The target is RelE2 from Pseudomonadota, a toxin of the RelE family. The site in question combines a helix near its N-terminus with neighbouring strands, a loop and the C-terminal tail, and the binder is an antibody Fv.

Target sequence: MRLGLEWKPMSLVDREKIMDYIARGNPQAAALLDDAFEKAAERACERPDMYKVGRINGTREVVVRPNYVLIYQVNGTTLEVLRILHAAQQWSLTE

Starting Fv: VH: QVQLVQSGAEVKKPGASVKVSCKAFGYTFTRHFIHWVRQAPGQGLEWVGWIDFDDGITNYAQKFQGRVTMTRDTSISTAYMELSRLRSDDTAVYYCARYDRITVGFQIWGQGTMVTVSS VL: DIQMTQSPSSVSASVGDRVTIACRASESVIKYLNWYQQRPGKAPQLLIYAADYLGSGVPSRFSGSGSGTDFTLTINSLQPEDFATYYCQQTYVKARTFGGGTKLEIK

All the structures and binding effects here are computed, and none has been measured. Numbering runs sequentially along each chain; binder residues carry VH or VL, and residues without that label are the toxin's. Each mutant is compared with the parent sequence, meaning the best design up to that point.

The first mutant, VH R31N and VH F33Y with VL Y49K, is predicted to lose a great deal of affinity. In the parent, VH R31 and VH F33 of CDR-H1 lie against R55 and S92 respectively, while the framework residue VL Y49 covers P9 and M10. The mutant cannot be placed reliably on the toxin, and no single substitution can be blamed.

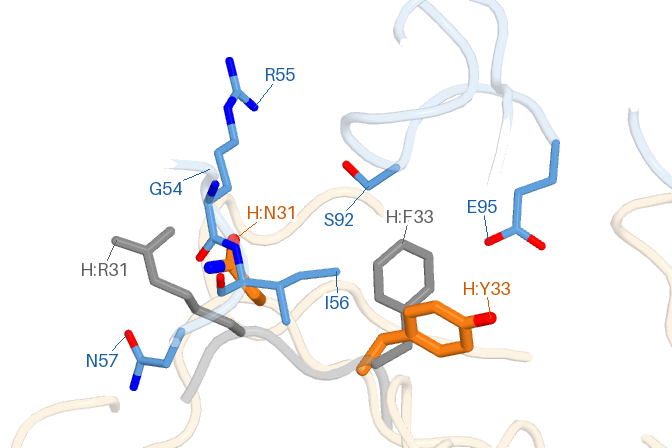
VH F33Y and VH R31N overlaid on the parent pose near toxin R55, I56, N57 and S92, with old side chains gray, new ones orange and target residues blue. Throughout, dashed lines are the polar contacts of just the one model drawn; the text counts only contacts that most of the models share.

For VL I30E, modelled binding is far weaker than the parent's. This CDR-L1 isoleucine rests against E16 and K17 on the helix. The mutant has no dependable pose, but a glutamate plausibly gives up nonpolar contact while bringing a like charge close to E16.

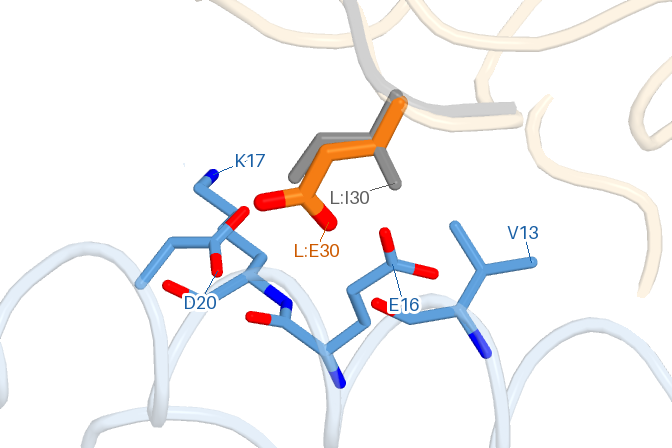
VL I30E overlaid on the parent pose beside toxin V13, E16, K17 and D20.

VL Y53V is expected to benefit binding, and it enters the parent sequence. Tyrosine and valine both contact P9 from this CDR-L2 position. A compact side chain apparently suffices against the proline ring, though the contacts do not explain why it does better.

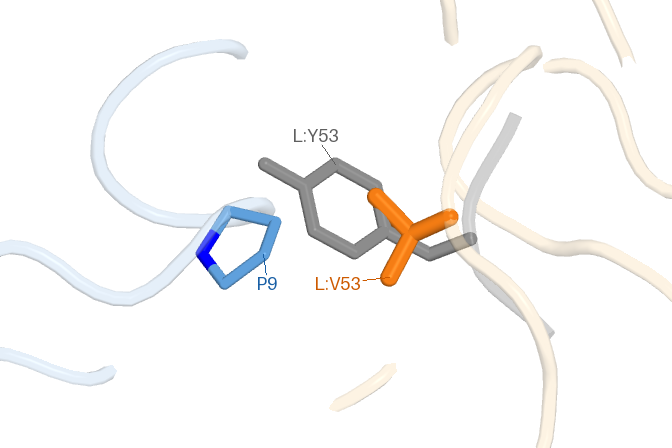
VL Y53V next to toxin P9.

If VH T103Y and VL Y92F are introduced, the prediction is severe impairment. VH T103 in CDR-H3 only grazes M10, and VL Y92 in CDR-L3 leans on K17. Either the added bulk or the missing hydroxyl could be responsible, and there is no trustworthy mutant structure to consult.

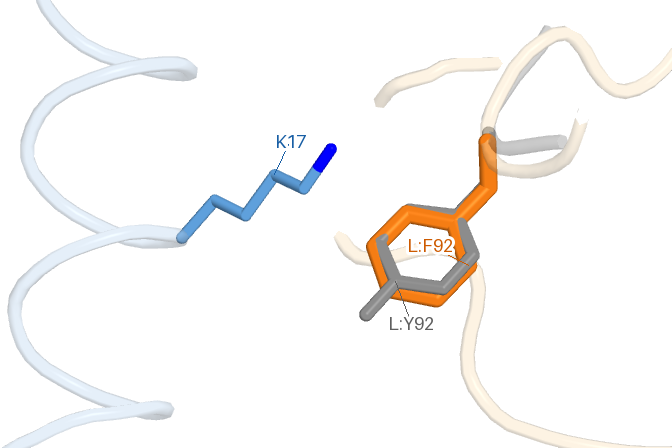
VL Y92F next to toxin K17.

Following VH I102L, the modelled complex is less stable. This CDR-H3 residue meets I56 and L82 both before and after. Since the side chain stays hydrophobic and keeps its partners, my inference is that isoleucine's branching fits the surface better.

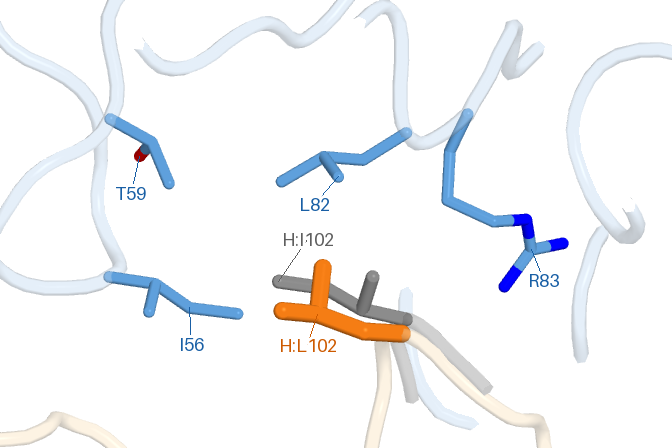
VH I102L among toxin I56, T59, L82 and R83.

Between the parent and VL Y92P, the better predicted binder is the parent, by a wide margin. Proline removes the ring that lies along K17 and restricts the CDR-L3 backbone. Either could matter, as the mutant's placement is uncertain.

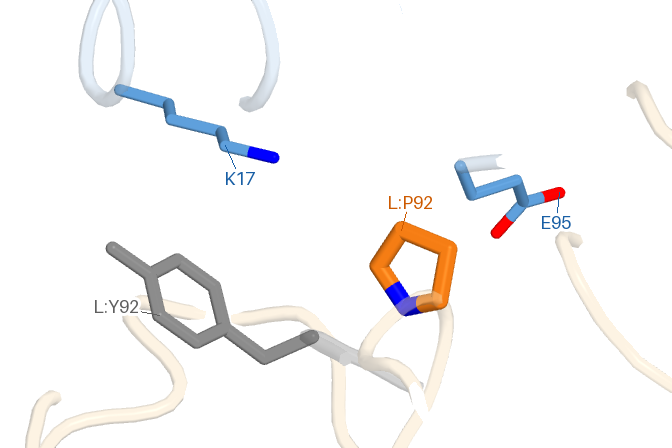
VL Y92P overlaid on the parent pose near toxin K17 and E95.

The mutant combining VH R31F, VL Y92T and VL R96L loses much of its computed affinity. In the parent, VH R31 touches R55 and hydrogen bonds to its backbone, VL Y92 contacts K17, and VL R96 in CDR-L3 has no consistent partner. Phenylalanine cannot make that side-chain hydrogen bond, and threonine offers less surface than tyrosine, but without a credible pose these remain guesses.

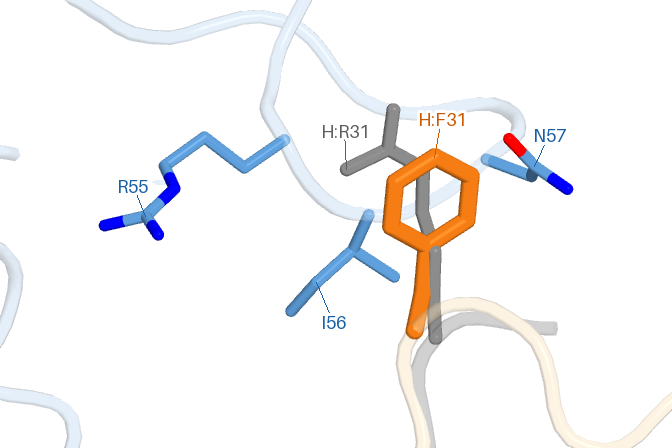
VH R31F overlaid on the parent pose near toxin R55, I56 and N57.

With VL K31L, predicted binding is weaker than the parent's. Both side chains reach V13 from CDR-L1, so the contacts leave the loss unexplained. Lysine may suit the spot because its aliphatic stem can touch valine while its charge complements nearby E16.

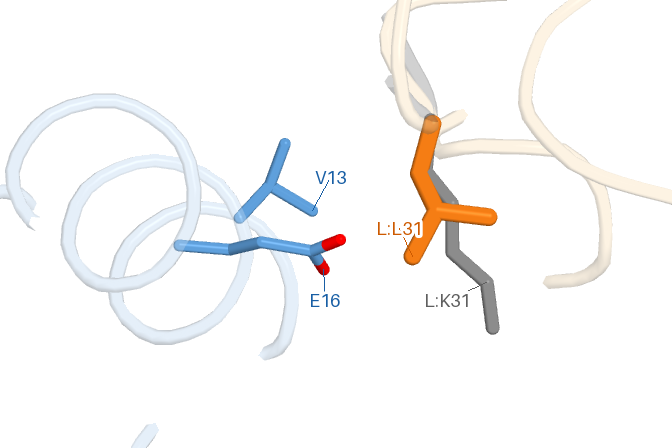
VL K31L beside toxin V13 and E16.

VH R31Q together with VH R101I is predicted to be highly beneficial, and both are carried forward. VH Q31 retains the arginine's interactions with R55, adds a hydrogen bond to it through its own backbone, touches I56 and hydrogen bonds to N57. In CDR-H3, VH I101 preserves the backbone hydrogen bond to R83 and now nestles against L85 and W91.

Around them, R55 gains a backbone hydrogen bond from VH T30 and a salt bridge from VH D52, although VH F33 leaves L93 and VH I102 leaves I56. Removing positive charges near R55 and R83 probably eases repulsion, but the credit belongs to the pair.

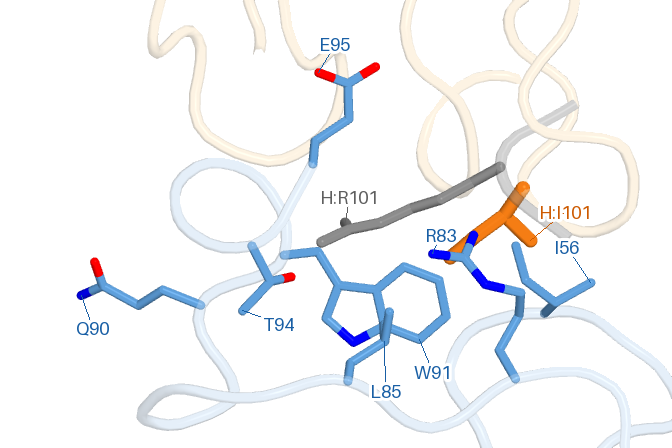
VH R101I among toxin I56, R83, L85 and W91.

Introduce VH I102L, VH V104Q and VL Y49K, and the computed verdict is a large impairment. In the parent, VH I102 contacts L82, while VH V104 of CDR-H3 and VL Y49 both touch M10. No reliable complex emerges. The leucine was already unfavorable alone, but the share of the other substitutions is unknown.

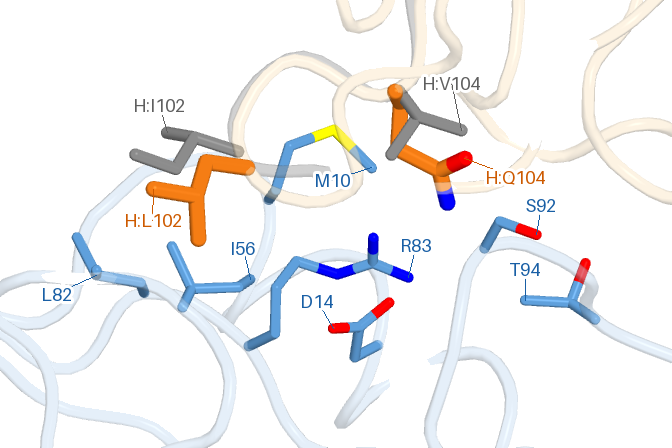
VH I102L and VH V104Q near toxin M10, D14, L82 and R83.

After VH D52E, the complex is predicted to be about equally stable, so the parent stays. The longer CDR-H2 side chain loses the salt bridge to R55, and hydrogen bonds from VH T30 and VH Q31 to that arginine also disappear. The contacts would suggest a penalty, so this network may contribute less than it appears to.

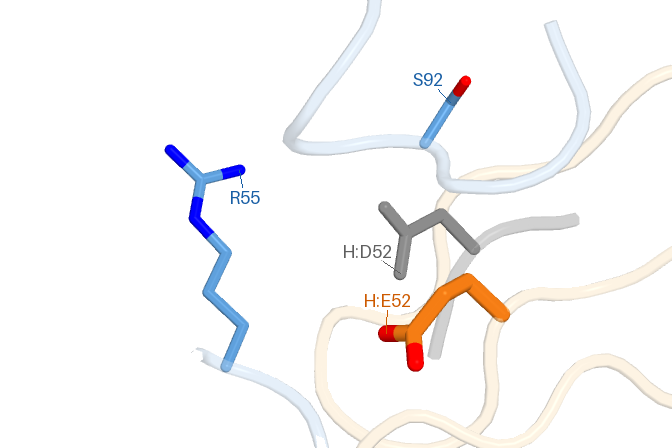
VH D52E near toxin R55 and S92.

Of the parent and VH V104D, the better modelled binder is the mutant, which becomes the parent sequence. Aspartate keeps valine's contact with M10 and also lies against R83, forming a salt bridge. R83 additionally gains a hydrogen bond from VH Y99 and contact with VH I101. Pairing with this charge seems to outweigh the loss of some CDR-H1 hydrogen bonds to R55 and N57.

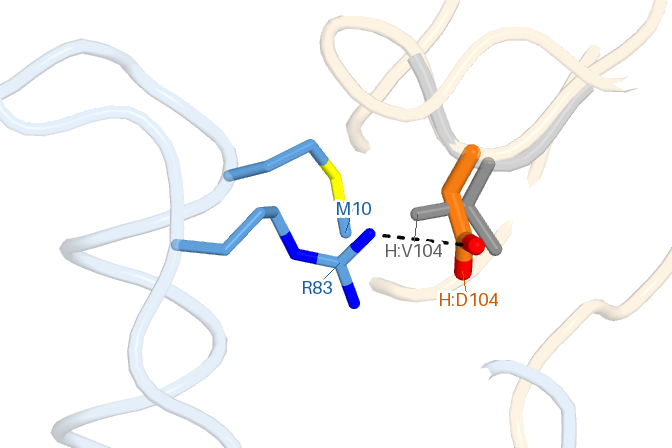
VH V104D beside toxin M10 and R83.

The mutant carrying VH F53P, VL V53H and VL K94D gains predicted affinity, and all three are kept. VH P53 in CDR-H2 just brushes R55, where phenylalanine had no lasting contact, and VL H53 stays against P9. In CDR-L3, VL D94 gives up the lysine's contact and salt bridge with E95. Meanwhile, the hydrogen bonds from VH T30 and VH Q31 to the R55 and N57 loop return. Proline might help position those neighbours, but its effect is not isolated.

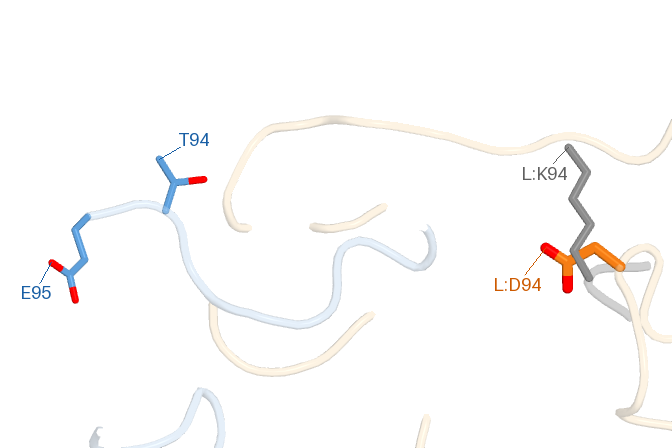
VL K94D near toxin T94 and E95.

For VH I101L, computed binding is on par with the parent's, and isoleucine is retained. Leucine maintains the contact and backbone hydrogen bond with R83 while trading W91 for I71. This hydrophobic patch apparently accommodates either shape.

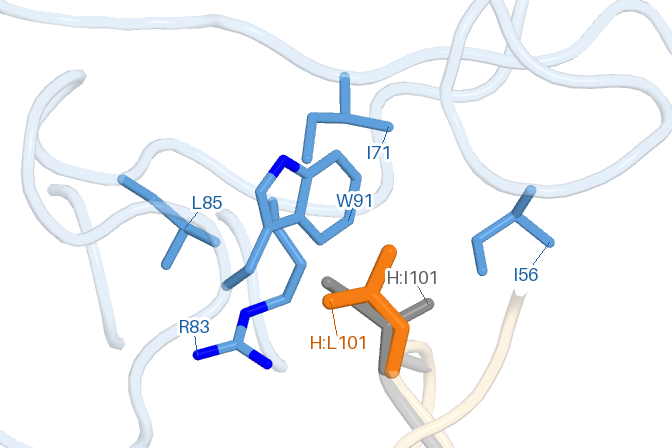
VH I101L among toxin I71, R83, L85 and W91.

VL A50L is expected to be detrimental to binding. The CDR-L2 alanine only skims P9, M10 and V13, whereas leucine presses against them. Some contacts appear elsewhere, but VL K31 loses V13, VL Y49 loses P9 and VH D104 sits less closely against R83. The larger side chain may be displacing its neighbours.

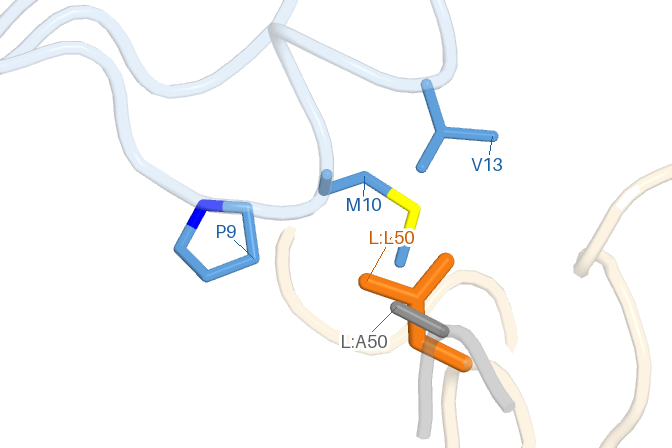
VL A50L facing toxin P9, M10 and V13.

If VH D52W, VH I102W and VL Y32Q go in together, binding is predicted to suffer badly. VH W52 touches R55 but cannot form the salt bridge, and VH W102 spreads beyond L82 to K8 and Q73. In CDR-L1, VL Q32 keeps M10 and V13 but loses the tyrosine's contact with K17 and hydrogen bond to D14. The whole pose shifts and CDR-H1 hydrogen bonds to R55 break, so the damage cannot be assigned to one position.

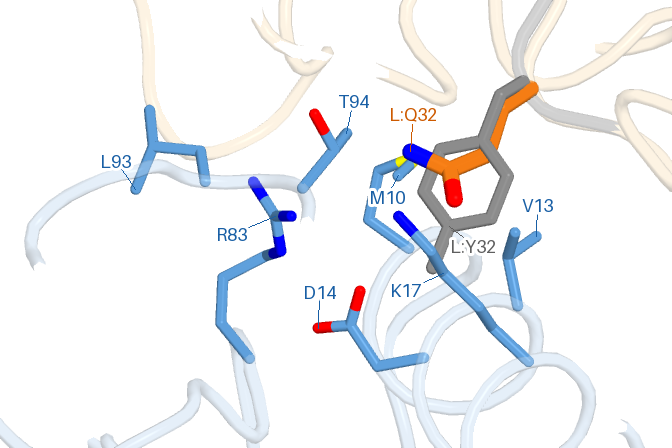
VL Y32Q near toxin M10, V13, D14 and K17.

Following VH Y99D, the computed complex is less stable. This CDR-H3 tyrosine hydrogen bonds to R83 and rests against W91, while aspartate holds neither. VH I101 also loses W91, and extra VH Q31 contacts with I56 and N57 do not appear to compensate. Aspartate is probably too short here, however attractive its charge looks near R83.

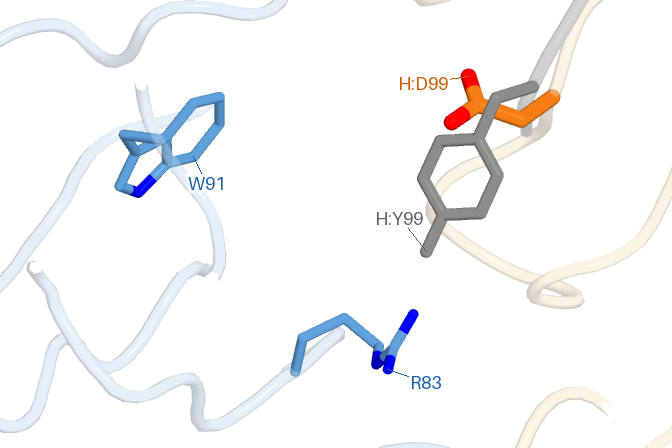
VH Y99D beside toxin R83 and W91.

The best design overall carries VH R31Q, VH F53P, VH R101I and VH V104D, plus VL Y53H (by way of valine) and VL K94D. It is predicted to bind far better than the start, with a confidently modelled interface.

Final Fv: VH: QVQLVQSGAEVKKPGASVKVSCKAFGYTFTQHFIHWVRQAPGQGLEWVGWIDPDDGITNYAQKFQGRVTMTRDTSISTAYMELSRLRSDDTAVYYCARYDIITDGFQIWGQGTMVTVSS VL: DIQMTQSPSSVSASVGDRVTIACRASESVIKYLNWYQQRPGKAPQLLIYAADHLGSGVPSRFSGSGSGTDFTLTINSLQPEDFATYYCQQTYVDARTFGGGTKLEIK

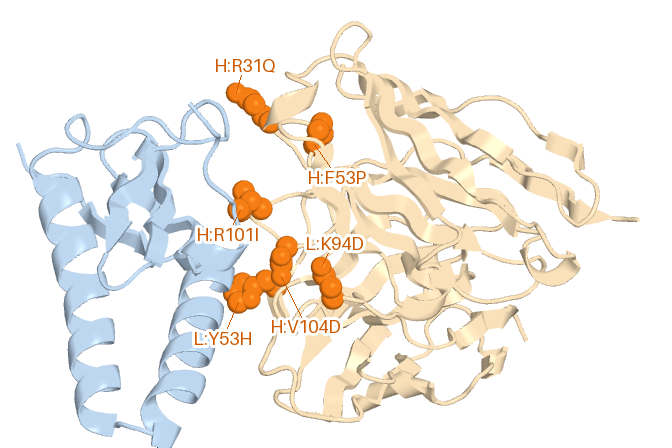
The whole final complex, with the target pale blue, the binder pale orange and side chains that differ from the start as orange spheres.

For this target, the predictions favor a VH that meets R55 and R83 with neutral or acidic side chains. Around R83 and W91, that means aspartate at VH 104, tyrosine at VH 99 and isoleucine or leucine at VH 101, with isoleucine at VH 102 against L82. At the R55 loop, it means glutamine at VH 31, supported only jointly with VH I101, and either acid at VH 52. Along the helix, they favor keeping VL I30, VL K31, VL Y32, VL Y49 and VL Y92, with a small residue at VL 50 and some freedom at VL 53.

The single substitutions to avoid are an acid at VL 30, proline at VL 92, aspartate at VH 99, and leucine at VL 31, VL 50 or VH 102. Lysine at VL 49, glutamine at VL 32 and tryptophan at VH 52 or VH 102 are also suspect, though their predicted losses come only from combinations.